Antibody Fv variants against NifW from Gloeothece citriformis

This site on the nitrogenase-stabilizing/protective protein NifW poses a mixed chemical problem: a largely helical surface sets hydrophobic side chains beside charged and polar ones. A binder must cover the former while leaving the latter paired or solvated. All structures and outcomes here are computed predictions, not measurements.

Target sequence: MMTTAKTFAEFKTLTDTEDYLQFFGIAYDQGFVNVNRLHILKQFSKLIEEVDAAFPTLSETEKLEKYGQAFEEAYELFKTSSPLETKLFKVFQEKPKDVVFLKDLTK

Starting Fv: VH: QVQLQESGAGLVKPSETLSLTCGVAGGSISSAYLSWIRQPPGKGLEWIGEIRYTGSTLYNPSLKSRVTISVDTSKSQFSLKLSSVTAADTAVYYCARTVVTPMENLTEEYWGQGTLVTVSS VL: DIQMTQSPSILSASVGDRVTITCRASQSENNIYAWYQQKPGKAPTLVIYDFNSSVSGVPSRFSGTESGTEFTLTISSLQPDDFATYYCQQHYKGTRTFGQGTKLEIK

Predicted starting complex, target first:
Amino acid sequence: MMTTAKTFAEFKTLTDTEDYLQFFGIAYDQGFVNVNRLHILKQFSKLIEEVDAAFPTLSETEKLEKYGQAFEEAYELFKTSSPLETKLFKVFQEKPKDVVFLKDLTK
Amino acid sequence: QVQLQESGAGLVKPSETLSLTCGVAGGSISSAYLSWIRQPPGKGLEWIGEIRYTGSTLYNPSLKSRVTISVDTSKSQFSLKLSSVTAADTAVYYCARTVVTPMENLTEEYWGQGTLVTVSS
Amino acid sequence: DIQMTQSPSILSASVGDRVTITCRASQSENNIYAWYQQKPGKAPTLVIYDFNSSVSGVPSRFSGTESGTEFTLTISSLQPDDFATYYCQQHYKGTRTFGQGTKLEIK
Repeated sequence: MMTTAKTFAEFKTLTDTEDYLQFFGIAYDQGFVNVNRLHILKQFSKLIEEVDAAFPTLSETEKLEKYGQAFEEAYELFKTSSPLETKLFKVFQEKPKDVVFLKDLTK
Repeated sequence: QVQLQESGAGLVKPSETLSLTCGVAGGSISSAYLSWIRQPPGKGLEWIGEIRYTGSTLYNPSLKSRVTISVDTSKSQFSLKLSSVTAADTAVYYCARTVVTPMENLTEEYWGQGTLVTVSS
Repeated sequence: DIQMTQSPSILSASVGDRVTITCRASQSENNIYAWYQQKPGKAPTLVIYDFNSSVSGVPSRFSGTESGTEFTLTISSLQPDDFATYYCQQHYKGTRTFGQGTKLEIK
């Protein structure tokens, strides 16, 4: 099996909500995405600006981990009726983990 | 230079099906939202629906029972069928292609010139 | 049921004026807004999009703001080319709805 590490360069080529969900390995409902795709992307765009501001010294690998958490939370947001302004996002409540992806070690 | 061109019959009889095709030149239909919008003469805009290159659709709820939008990626074309038309469906019909890339803070949108479809006996 | 109220219906102004056009939505959250300009006999053109994204070819005198249920288009210094009809659009849960339009006329 070719081991493909997730890279920031690959992340920057993504354009649609499904691309991000697949890239981050997030299971999703296609019907839900069809209705909410642009709203999820808008929320994600806001969250990653906040992640970058909150964690300015992350490596690209650590940054992608935070972005994956942010995308999943953006996806899940529209399954609830909570106001966006009051939503607490777990991505800001957890420290970055010093984790090397298994794929990088199996090269 | 993305260019869109509507084509189809300009006159449709009541109770029949309005059918239009939009050709897209100068740009990929991948990652795009491909839309149909109409405007009755002298009135405002009404969104009909949109399709993704994957075939996934969203429709205006007021038209959903009568509308079908489809895409042919090999021809870079997408189409509109509106069944059971009445005089109220007389309008200029526009197709549009939109690409939104939030990570690059960029939106591109192009419309066809529009085509008048008249519903009359 | 999504409803958009656009005001004013007709706005008379002079070259050099600052003008504002407002849309009000019946739903305050999870909205994506846009503004379109249309000249007689021509297709509409996108002038503002809610993703804080650039719209190619749009002069910097056009700006949009949002607050709750309101989405406002501002033209800071009218030029002769700006006299047209303007439509707002809301995208909410898979449905796009246009406002009824504002005709911007020369005074």

Binder residues are marked HC (heavy chain) or LC (light chain), and unmarked residues belong to NifW. Numbering is sequential along each chain. Each candidate derives from the parent, the best design so far.

(1) LC I32L+K93F replaces an isoleucine lying against L38 and H39 and a lysine grazing V35 and H39. The candidate is predicted to engage NifW about as tightly as the parent, which stays. The leucine adds K42 and the phenylalanine meets N36, H39, F78 and S81, but two backbone hydrogen bonds disappear elsewhere, possibly offsetting that burial.

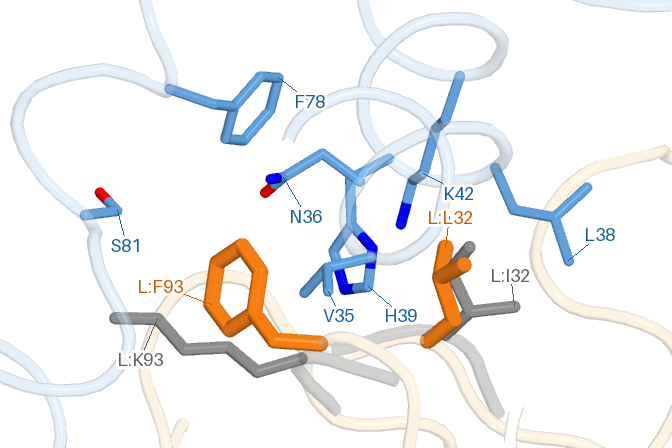
LC I32L+K93F near target L38, H39 and F78, with old side chains gray, new ones orange and target residues blue. Dashes in these pictures mark polar contacts in a single prediction; some don't hold up in repeat predictions, and the text doesn't count them.

(2) HC P102I + LC N31Y changes a proline touching L41 and an asparagine whose backbone hydrogen-bonds to K42. Incorporating both is expected to boost affinity, and this candidate becomes the parent. HC I102 reaches Y20, L41 and F44, while LC Y31 keeps the backbone bond. Better filling of that hydrophobic patch is a plausible cause, although neither substitution is isolated.

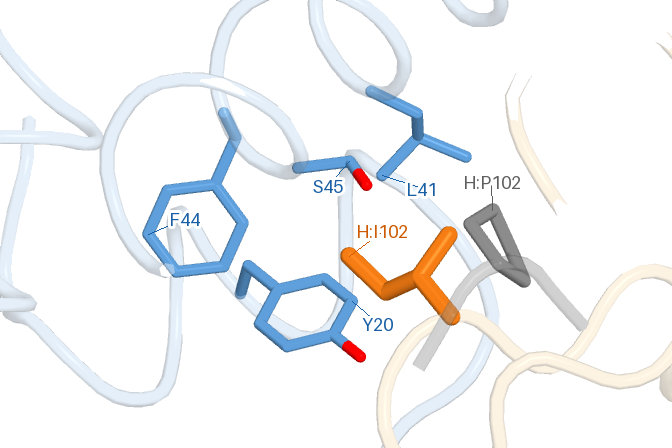
HC P102I beside target Y20, L41, F44 and S45.

(3) HC T98L + LC K93G alters a threonine without stable contact and a lysine that touches V35 and makes a backbone hydrogen bond to H39. The predicted consequence for binding is a gain, and both are carried forward. The leucine only brushes L38, and the glycine V35 and H39. The benefit may be indirect, since HC I102 now reaches S45 and LC N52 hydrogen-bonds to E49.

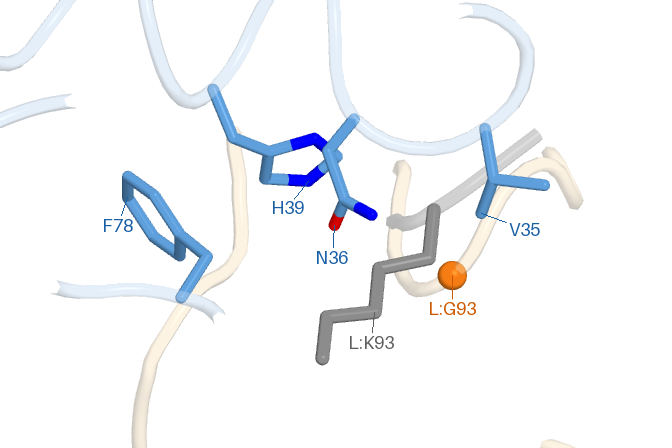
LC K93G near target V35, N36, H39 and F78.

(4) LC I32Q+Y49L replaces an isoleucine packed against L38, H39 and K42 and a framework tyrosine grazing L38. The model suggests far lower affinity than the parent's. The glutamine makes only glancing contacts, the leucine has no lasting partner, and the Fv shifts, taking HC I102 off Y20 and F44. Either lost nonpolar packing or altered framework support could be responsible.

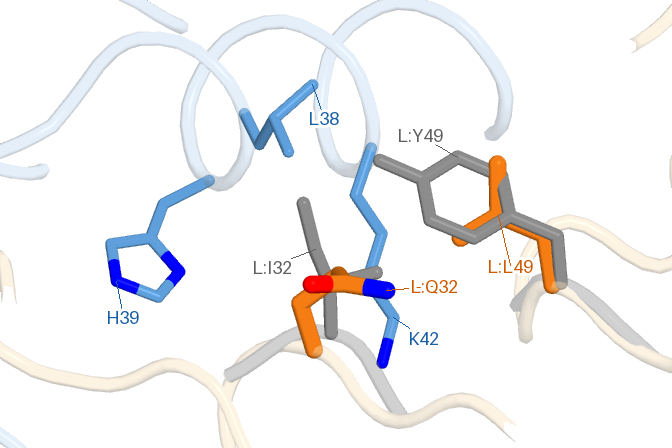
LC I32Q+Y49L with target L38, H39 and K42.

(5) LC Y31A+N52Y changes a tyrosine skimming H39 and K42 and an asparagine hydrogen-bonded to S45 and E49. Set against the parent, predicted affinity comes out behind. The alanine makes a backbone hydrogen bond to K42, but LC Y52 finds no stable contact. Losing the asparagine's polar bonds may contribute.

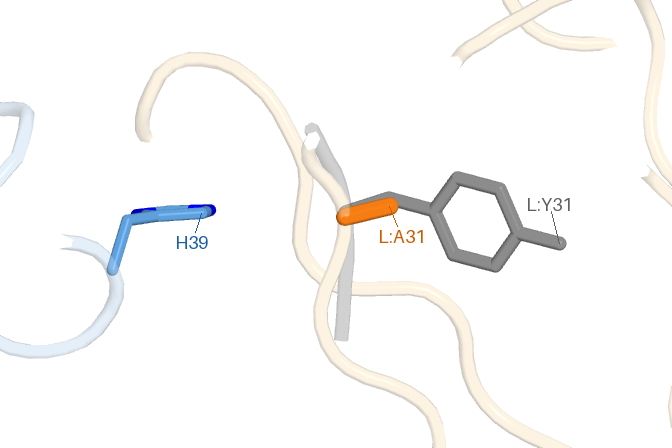
LC Y31A beside target H39.

(6) HC L58N + LC N30I+G94N alters a leucine resting on N34 and V35, an asparagine on F78 and a glycine grazing V35. This binder is predicted to engage NifW far less tightly than the parent. LC I30 adds L84, but HC N58 merely brushes N34, and LC N94 stays marginal at V35. Reduced hydrophobic cover of V35 is one possible cost.

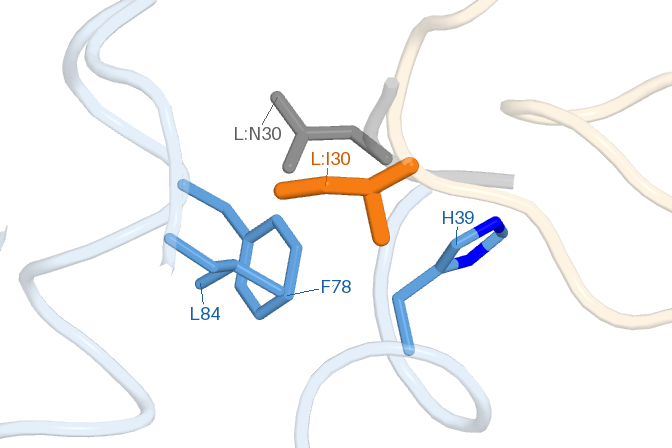
LC N30I near target H39, F78 and L84.

(7) LC N52I+G94N replaces the asparagine bonded to S45 and E49 and the glycine beside V35. Incorporating the pair is expected to reduce affinity. The isoleucine holds no contact, and LC N94 still only skims V35. Lost hydrogen bonds or lost glycine flexibility could explain the decline.

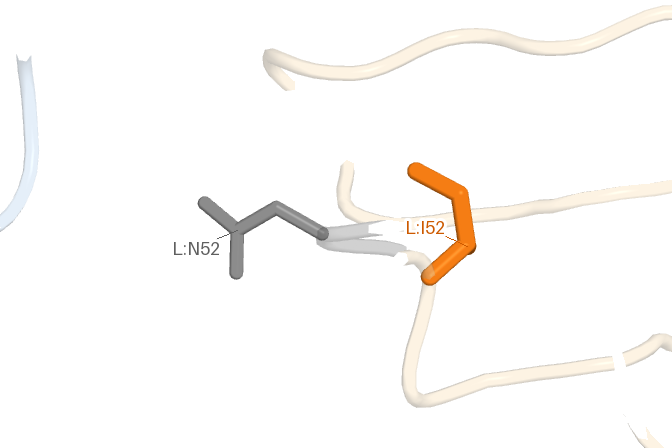
LC N52I, with no target residue close enough to draw.

(8) HC I102F + LC G94D changes the isoleucine contacting Y20, L41, F44 and S45, and the glycine beside V35. The computed consequence for binding is a large loss. The phenylalanine keeps F44 and S45 but trades Y20 and L41 for I48, while the aspartate lies against V35. The ring may fit poorly, and a carboxylate beside valine is probably costly to desolvate.

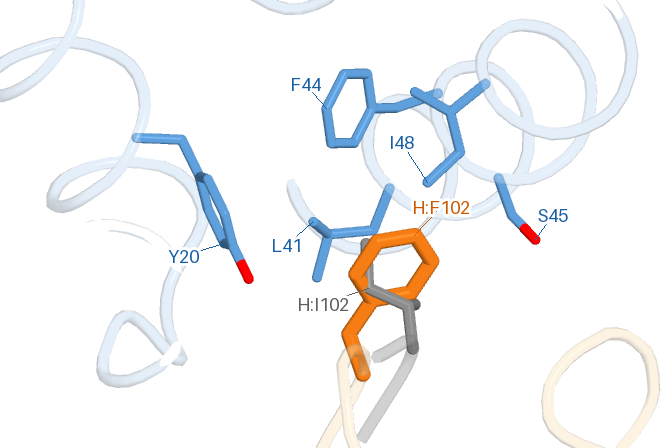
HC I102F among target Y20, L41, F44 and I48.

(9) HC I102L + LC Y49M+F51D replaces that same isoleucine, the tyrosine grazing L38, and a phenylalanine covering L38, L41 and K42. The model puts affinity far below the parent's. In a shifted pose, the leucine retains only L41, the methionine brushes K42 and the aspartate has no stable partner. The LC D50 salt bridge to K42 also breaks. Uncovering hydrophobic surface plausibly contributes.

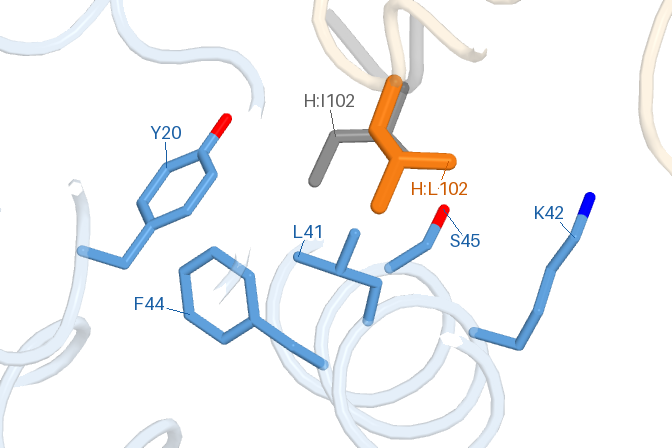
HC I102L near target Y20, L41, F44 and S45.

(10) LC E29F+Y49L alters a glutamate grazing P83 and the tyrosine beside L38. Predicted affinity comes out far behind the parent's. The phenylalanine settles on P83, but the leucine lacks contact and the Fv moves. Every candidate so far that replaces LC Y49 shifts the pose, suggesting that this tyrosine helps position the binding loops.

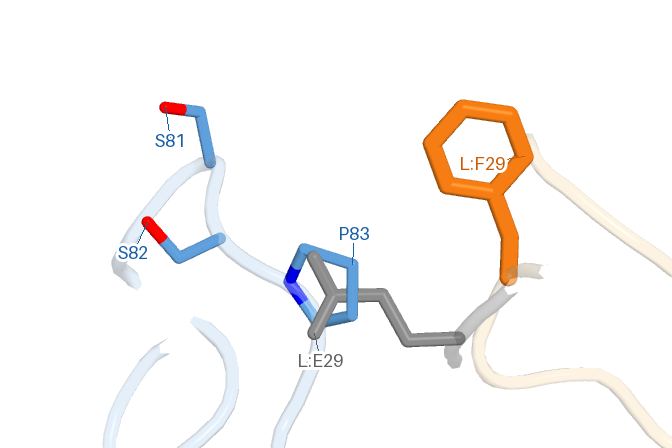
LC E29F beside target S81, S82 and P83.

(11) LC E29M+G94M changes residues in light contact with P83 and V35, respectively. The candidate is predicted to bind much less tightly than the parent. LC M94 rests on V35, LC M29 has no lasting partner, and HC I102 loses Y20 and S45. Added bulk at the glycine position may disturb the wider fit.

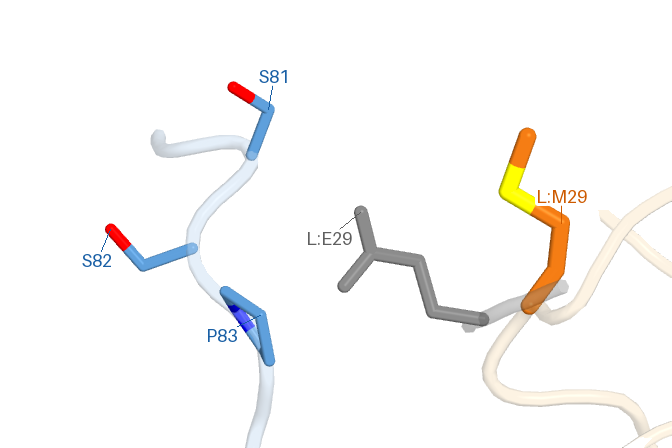
LC E29M near target S81, S82 and P83.

(12) LC E29T+I32E+D50Y replaces the glutamate near P83, the isoleucine on L38, H39 and K42, and the aspartate salt-bridged to K42. These substitutions are expected to reduce affinity. The pose changes: the threonine lacks contact, LC E32 keeps only H39, and the tyrosine meets L84 and hydrogen-bonds to E85. These new contacts apparently fail to repay the lost charge pair and packing.

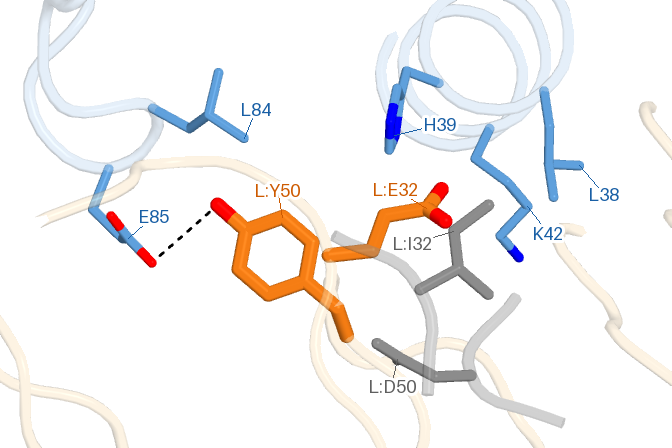
LC I32E+D50Y with target L38, H39, K42, L84 and E85.

(13) LC F51I+N52P+H91Y alters the phenylalanine on L38, L41 and K42, the asparagine bonded to S45 and E49, and a histidine on L38 and H39. The modelled effect on binding is a loss. The Fv shifts, the isoleucine gives up L38 and the proline holds no contact. The tyrosine preserves the histidine's packing but exchanges a hydrogen bond to H39 for one to the V35 backbone. Proline may distort its loop, though the causes cannot be separated.

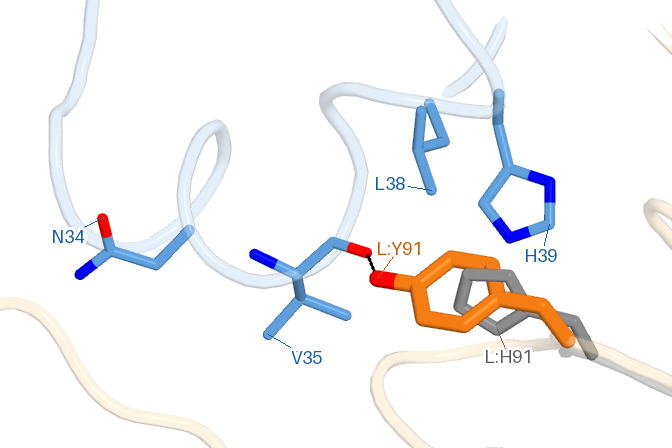
LC H91Y beside target N34, V35, L38 and H39.

(14) LC N30W+N52S replaces the asparagine on F78 and the one bonded to S45 and E49. The model leaves affinity about where it was, and the parent stays. The tryptophan spreads over H39, Q43, L77, F78 and L84, whereas the serine has no stable partner. Extra burial may balance the missing hydrogen bonds, or both may matter little.

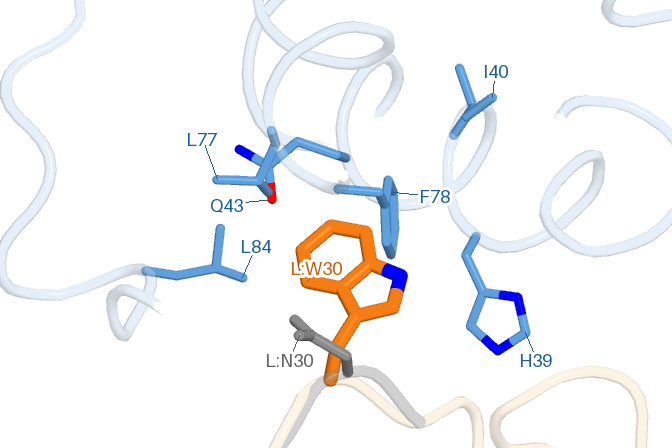
LC N30W among target H39, Q43, L77, F78 and L84.

(15) HC R52Y+I102L + LC F51I changes an arginine salt-bridged to D16 but close to R37, the isoleucine on Y20, L41, F44 and S45, and the phenylalanine on L38, L41 and K42. Predicted affinity comes out ahead, making this the parent. HC Y52 hydrogen-bonds to D16 and lies against D16 and R37. The leucine gives up Y20, and LC I51 gives up L41. Since both also appear in losing candidates, relief of charge repulsion at R37 is an attractive explanation, though not tested alone.

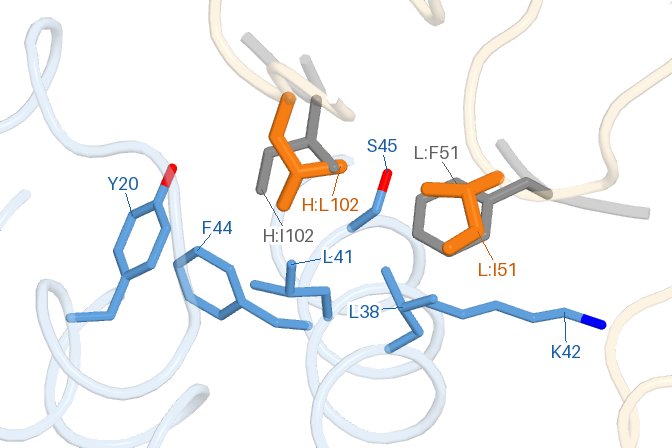
HC I102L + LC F51I with target L38, L41, K42, F44 and S45.

(16) LC I32E+H91F replaces two residues packed against L38 and H39, the histidine also making a backbone hydrogen bond to H39. This binder is predicted to engage NifW less tightly than the parent. Both positions keep their packing, and the glutamate adds K42 and a hydrogen bond to H39, while the backbone bond disappears. Burying a charge beside L38 may cost more than it returns.

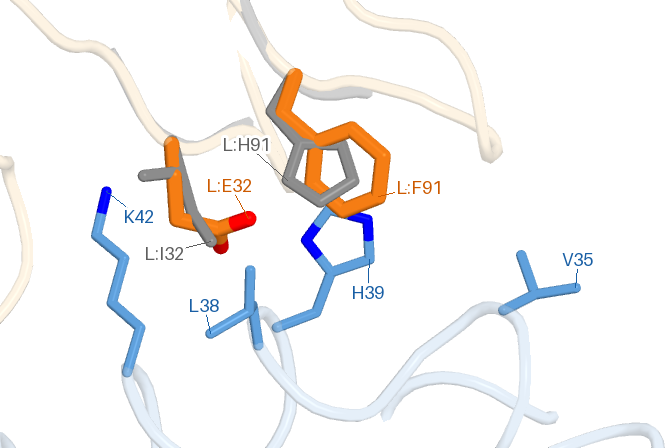
LC I32E+H91F near target V35, L38, H39 and K42.

(17) HC Y52L+L102F alters the tyrosine on D16 and R37 and the leucine on L41, F44 and S45. Incorporating both is expected to reduce affinity sharply. HC L52 keeps only R37, and HC F102 adds Y20 and I48 but again misses L41. Leucine cannot supply tyrosine's hydrogen bond to D16, and the phenyl ring may be the wrong shape for its patch.

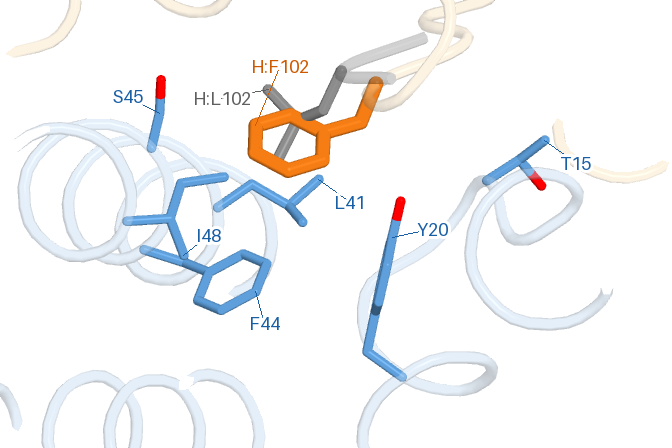
HC L102F among target Y20, L41, F44 and I48.

(18) HC L58T + LC Y49T replaces the leucine on V35 and the tyrosine grazing L38. The predicted consequence for binding is a large loss. HC T58 only brushes N34, LC T49 holds no contact, and HC V100 leaves L38. As in earlier candidates at these positions, uncovering V35 or weakening loop support may be responsible.

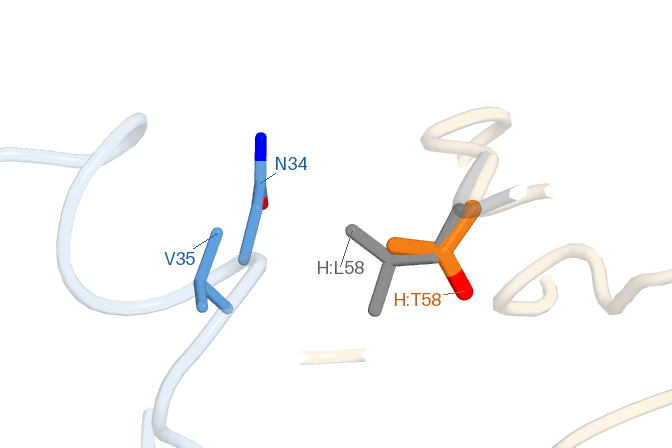
HC L58T beside target N34 and V35.

Candidate 15 is the best overall and is predicted to bind far better than the starting Fv. It carries HC R52Y+T98L+P102L and LC N31Y+F51I+K93G.

Final Fv: VH: QVQLQESGAGLVKPSETLSLTCGVAGGSISSAYLSWIRQPPGKGLEWIGEIYYTGSTLYNPSLKSRVTISVDTSKSQFSLKLSSVTAADTAVYYCARLVVTLMENLTEEYWGQGTLVTVSS VL: DIQMTQSPSILSASVGDRVTITCRASQSENYIYAWYQQKPGKAPTLVIYDINSSVSGVPSRFSGTESGTEFTLTISSLQPDDFATYYCQQHYGGTRTFGQGTKLEIK

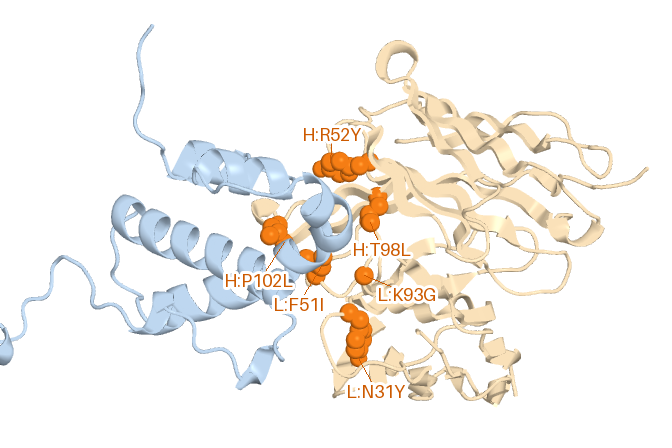
The final complex, with NifW pale blue, the binder pale orange and side chains differing from the start as orange spheres.

The predictions favor hydrophobic cover of the NifW surface from V35 to S45, with polar partners for nearby charges. Because substitutions come in groups, each positional preference is an inference. HC 102 suits leucine or isoleucine against L41 and F44, and HC 58 suits leucine against V35. Around L38, H39 and K42, the favored residues are an aliphatic side chain at LC 32, a hydrophobic one at LC 51 and histidine at LC 91. Tyrosine at HC 52 bonds to D16 without repelling R37, and aspartate at LC 50 pairs with K42.

The predictions also favor retaining LC Y49 and LC G94, despite their slight contact with NifW. They disfavor phenylalanine at HC 102, glutamine or glutamate at LC 32, aspartate at LC 51 and small polar residues at HC 58. Candidates that add aromatic bulk near F78 touch more of the target there without a predicted gain in affinity.